We began with a helical minibinder of 93 residues, its first and third helices laid against the bacterial ribonuclease VapC. Every structure and binding verdict here came from computation rather than experiment.

The target: MTLLLDTSLWIDFTRTRSPSHLKQFIAPFVLDPQAHLAEPVRFELLRSARPEEARLLEAQFATLPSLPTPADLWQQAIALGQACRQIGRTVLSLDLLVAAVALHHDAVLISFDADFDAIASVSELRLNRLVRPYSQTGT

The starting binder: GEEEYRQALIRMVEKLMAIFDEIQPFIHAIKNGGGFIRESEAIMARLKELRGEIRAAKTKEELAEVEKEARKAAVRGRAFLIDVYARYLAENQ

On helix 1, binder L16 and I19 covered a patch formed by target A59, A62 and T63, while binder F26 lay against target E52, R55 and L56. On helix 3, binder R78 hydrogen-bonded to the target backbone at V30, D32 and T63. Further along, binder L81 rested on target A59 and Q60, and binder Y85 reached target L56 and its neighbours. Each step was made on the best design so far, which we called the template, and judged against it.

## Step 1: Y85F

Y85F gave a poorer predicted binder and was dropped. The tyrosine had nestled among target T14, L56, L57 and Q60 and hydrogen-bonded to E53. Phenylalanine lacks the hydroxyl, so losing that bond may have mattered, but the variant could not be placed reliably.

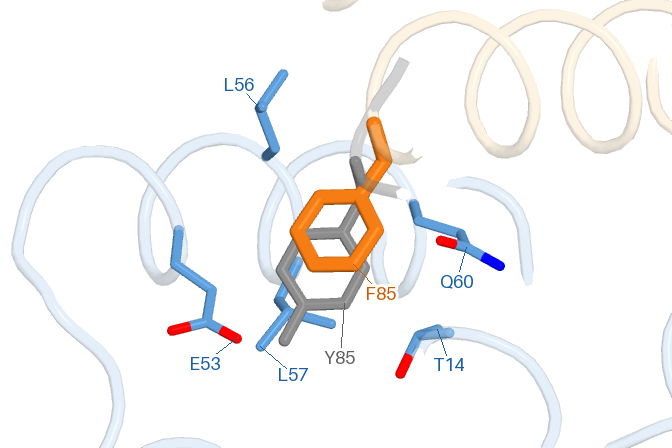
Y85F, with the old side chain gray, the new one orange, and target T14, E53, L56, L57 and Q60 blue. Dashes in these pictures mark polar contacts in a single prediction; the text follows the consensus of the predictions, so the two can differ.

## Step 2: I23R and Y85E

With I23R and Y85E together, the score hardly moved, and we kept the template. Binder I23 had only grazed the target, whereas R23 hydrogen-bonded to the backbone of target R55. Binder E85 traded the tyrosine's contacts for a salt bridge to that same arginine. The binder also shifted, its F26 leaving target E52 and L56, so gains and losses may have cancelled.

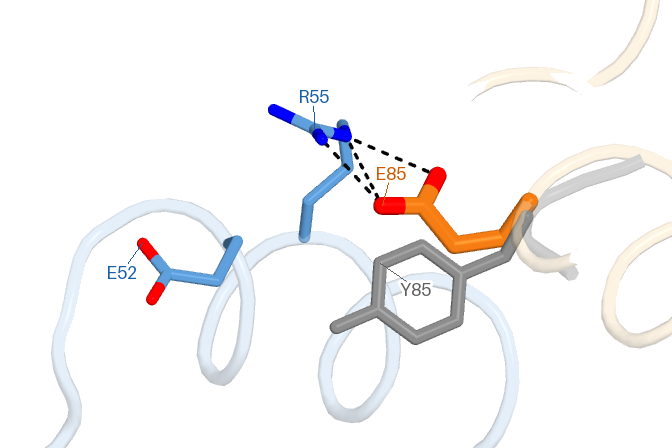
Y85E near target E52 and R55, with the old binder laid onto the new pose.

## Step 3: I23L and R78S

The pair I23L and R78S was expected to hurt, so we left it behind. Serine is probably too short to reproduce binder R78's bonds to the target backbone. Without a dependable pose, however, we could not exclude a cost from the leucine.

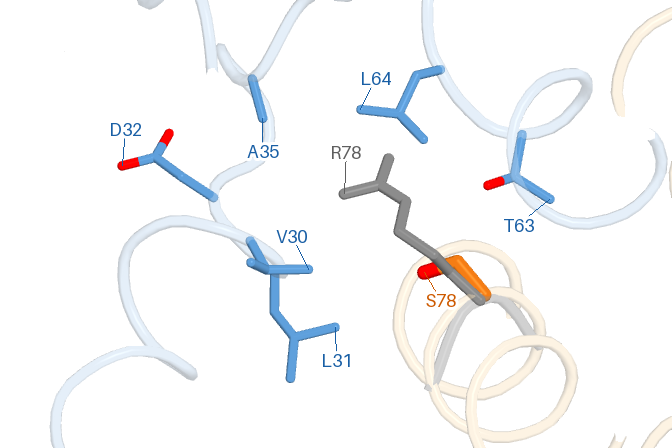
R78S overlaid on the earlier pose, by target V30, L31, D32, T63 and L64.

## Step 4: F26M

F26M was inferior by the score and was set aside. The ring had spanned target E52, R55 and L56. A narrower, more flexible methionine may cover that surface less well, though its placement was uncertain.

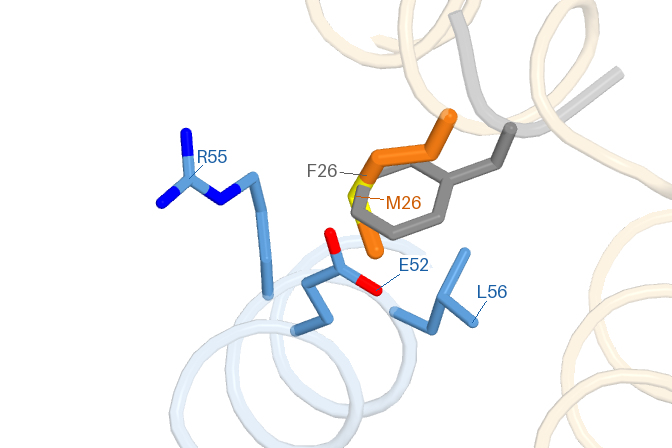
F26M beside target E52, R55 and L56.

## Step 5: R78S and Y85R

Combining R78S with Y85R made the modelled interface deteriorate sharply, and the template stood. The mutations removed both the arginine that gripped the target backbone and the ring beside target L56 and L57. No trustworthy pose emerged, and we could not divide the blame.

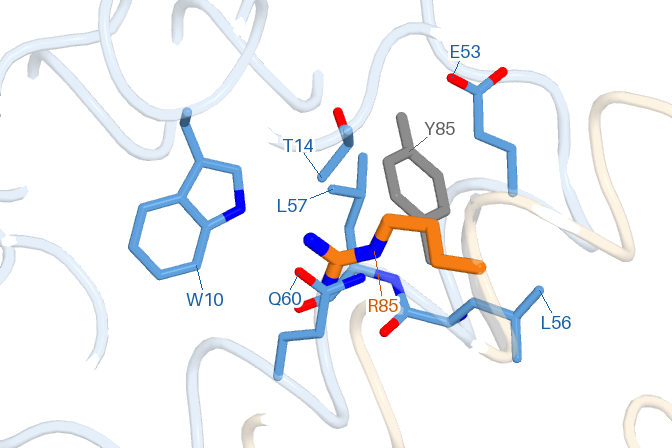
Y85R overlaid on the earlier pose, among target T14, E53, L56, L57 and Q60.

## Step 6: A90Q and N92Q

A variant carrying A90Q and N92Q was predicted to bind worse and went no further. Binder A90 had brushed target T16, and binder N92 target R50, while neither glutamine held a consistent contact. Such faint contacts did little to explain the loss.

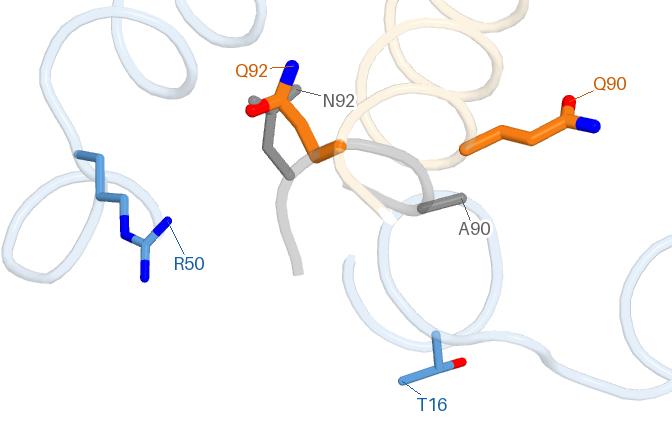
A90Q and N92Q with target T16 and R50.

## Step 7: Y85K

Y85K alone produced a far poorer predicted binder, which we discarded. Its pose was unresolved, but a charged, flexible lysine plausibly made a bad substitute for a ring against target L56 and L57. Glutamate had been tolerated here, though alongside I23R and in a shifted pose.

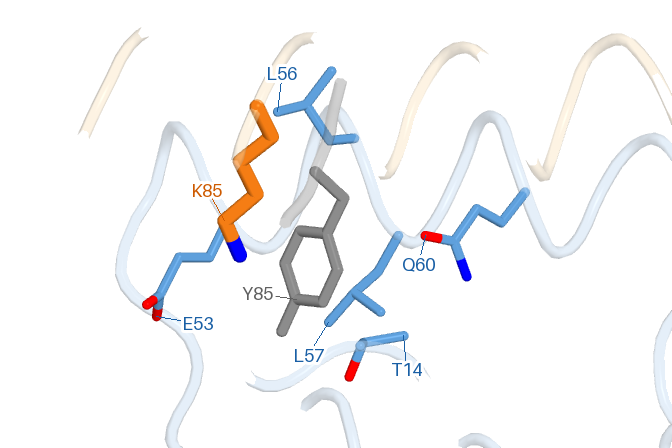
Y85K among target T14, E53, L56, L57 and Q60.

## Step 8: G77L

With G77L, the modelled interface improved greatly, and this became the template. Glycine had offered the target no stable contact, whereas leucine reached target T63. It probably filled empty space, and may also have steadied helix 3, since leucine favors helices far more than glycine does. Binder Y85 lost its contact with target Q60 along the way.

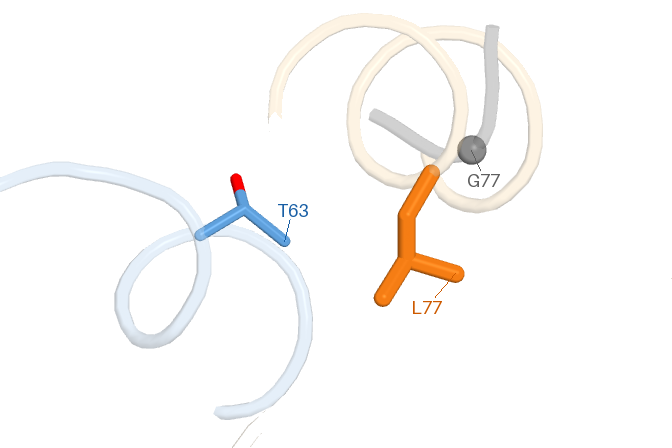
G77L beside target T63.

## Step 9: A74R

A74R was expected to help, and we carried it forward. Alanine had only skimmed target T63, while arginine settled against it. No salt bridge appeared, so the benefit probably came from the side chain's length more than its charge.

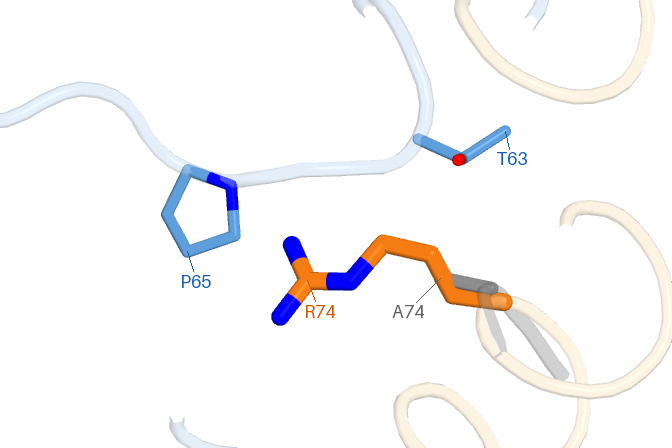
A74R with target T63 and P65.

## Step 10: I23L and L81Y

Together, I23L and L81Y were far inferior by the score, and neither was kept. Binder L23 leaned on target A59, while binder position 81 kept target A59 but exchanged Q60 for T63. Binder K15 also lost target A62, and binder L89 lost target T16. Tyrosine's bulk may have disturbed the fit, but neither mutation was tested alone.

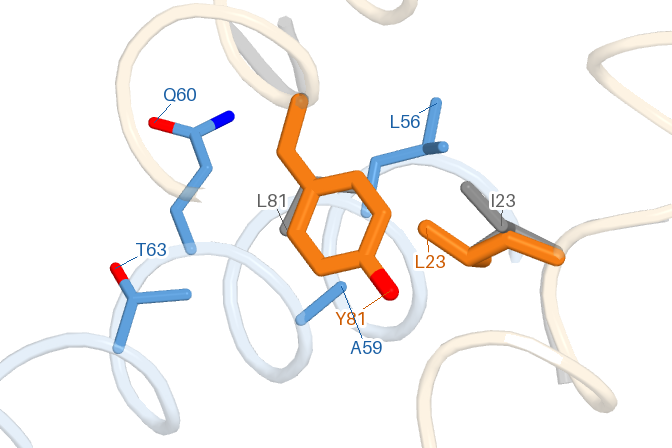
L81Y and I23L against target L56, A59, Q60 and T63.

## Step 11: I19T and F20L

I19T with F20L made a better predicted binder, and both entered the template. The smaller, more polar threonine retained target A59 and A62, and binder position 20 had no lasting target contact before or after. Binder Y85 regained target Q60, suggesting a subtle adjustment that we could not assign to either mutation.

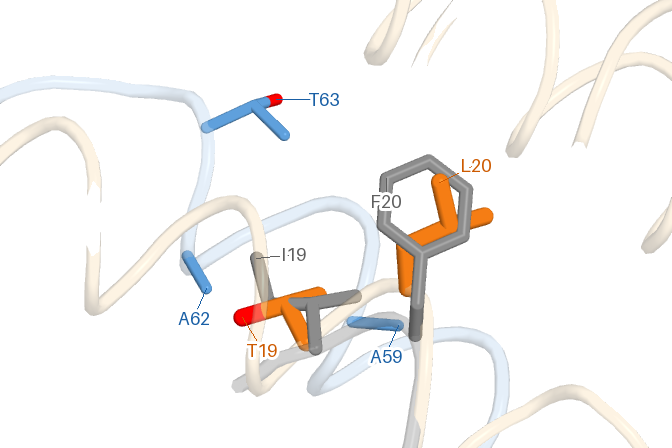
I19T and F20L with target A59, A62 and T63.

## Step 12: L81M

L81M was predicted to bind worse, so leucine stayed. Both side chains met target A59 and Q60, leaving the contacts uninformative. Methionine's extra flexibility may have made it costlier to hold in place.

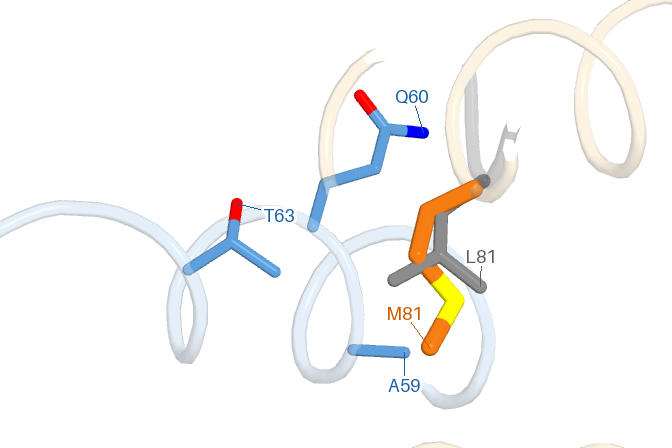
L81M facing target A59, Q60 and T63.

## Step 13: L81I

Under L81I the modelled interface deteriorated, and the template was unchanged. Isoleucine still touched target A59 and Q60, but binder Y85 slipped off Q60. Because isoleucine and leucine differ only in branching, shape seemed to matter here beyond hydrophobicity.

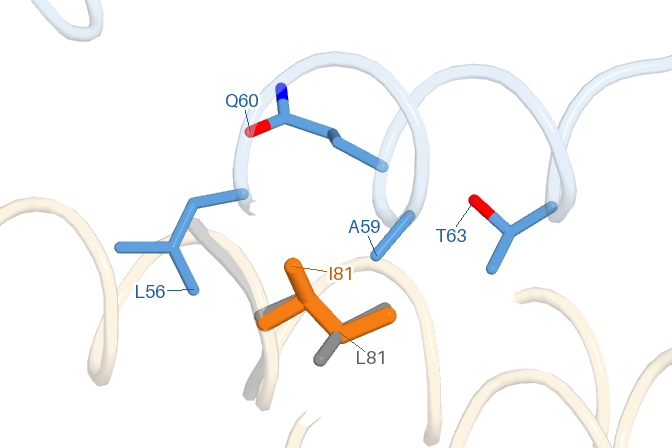
L81I facing target L56, A59, Q60 and T63.

## Step 14: I23Q

I23Q left predicted binding about level and was not adopted. Glutamine kept isoleucine's contact with target L56, added A59 and hydrogen-bonded to the R55 backbone. Meanwhile, binder T19, L81 and Y88 lost target A62, Q60 and E52, respectively, perhaps offsetting the gain.

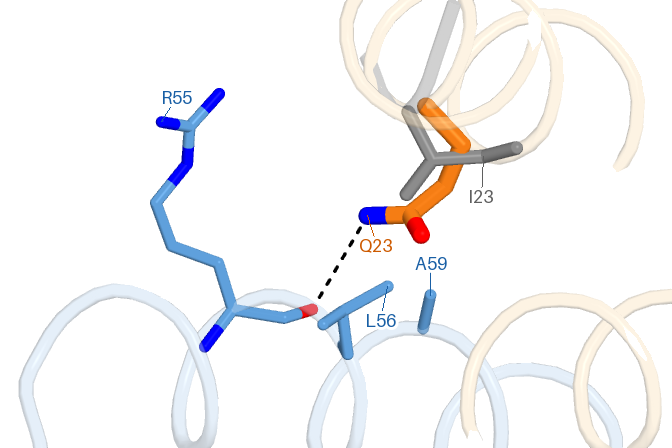
I23Q beside target R55, L56 and A59.

## Step 15: R71I and A86D

R71I plus A86D was superior by the score and became the template. Binder I71 lightly touched target P33, where arginine had made no persistent contact, and binder position 86 swapped a glancing contact with target T14 for one with K23. Binder R74 gained target P65, while binder Y85 lost target Q60. Attraction between aspartate and lysine may have contributed, but the mutations were never separated.

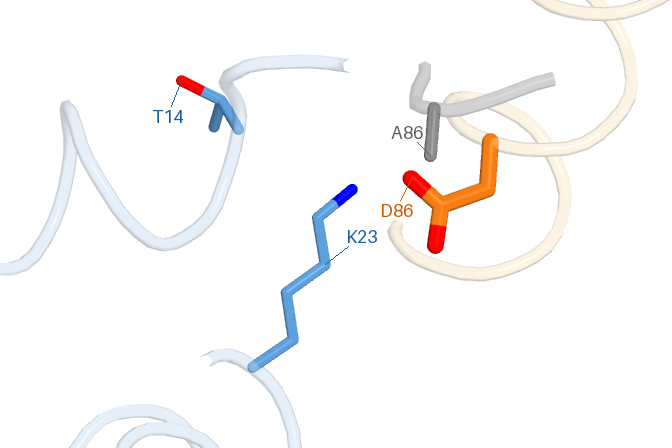
A86D with target T14 and K23.

## Step 16: D86W

D86W made no appreciable difference to the score, so aspartate remained. Where aspartate had just reached target K23, tryptophan pressed against K23 and F13 and hydrogen-bonded to the F13 backbone. The contacts did not explain why this brought no advantage.

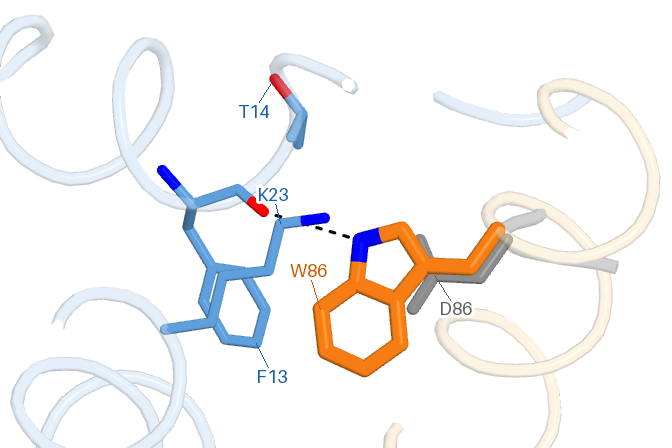
D86W beside target F13, T14 and K23.

## The resulting design

The best design overall carried I19T, F20L, R71I, A74R, G77L and A86D. Its interface was confidently modelled, and it was predicted to bind far better than the start.

Its sequence: GEEEYRQALIRMVEKLMATLDEIQPFIHAIKNGGGFIRESEAIMARLKELRGEIRAAKTKEELAEVEKEAIKARVRLRAFLIDVYDRYLAENQ

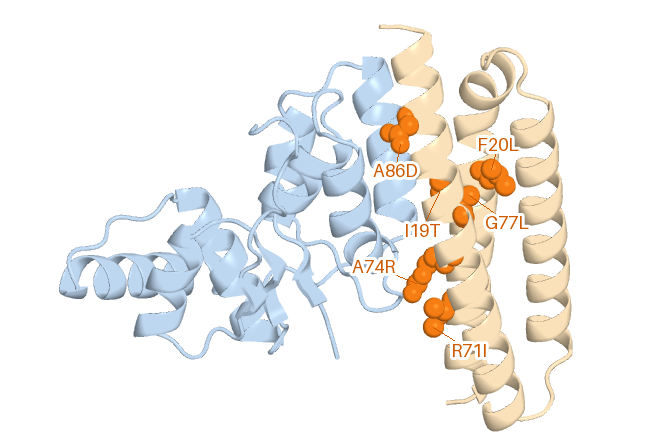
The whole final complex, with the target pale blue, the binder pale orange and side chains that differ from the start as orange spheres.

So what did this target want? Most clearly, the predictions favored side chains long enough to pack around target T63: leucine at binder position 77 and arginine at 74. They also appeared to favor binder R78 bonding to the target backbone, although it was never replaced alone. At binder position 81, leucine beat both methionine and isoleucine against target A59 and Q60, and tyrosine fared badly in a pair.

Around target L56, the predictions favored aromatic rings, with phenylalanine at binder position 26 and tyrosine at 85. That tyrosine no longer bonded to target E53 in the final model, so its hydroxyl's role remained uncertain. Binder positions 23 and 86 allowed more freedom, but extra hydrogen bonds there brought no predicted gain. The changes to avoid, by these predictions, were lysine at binder position 85, giving up the ring at 26, reshaping the leucine at 81 and, probably, shortening the arginine at 78.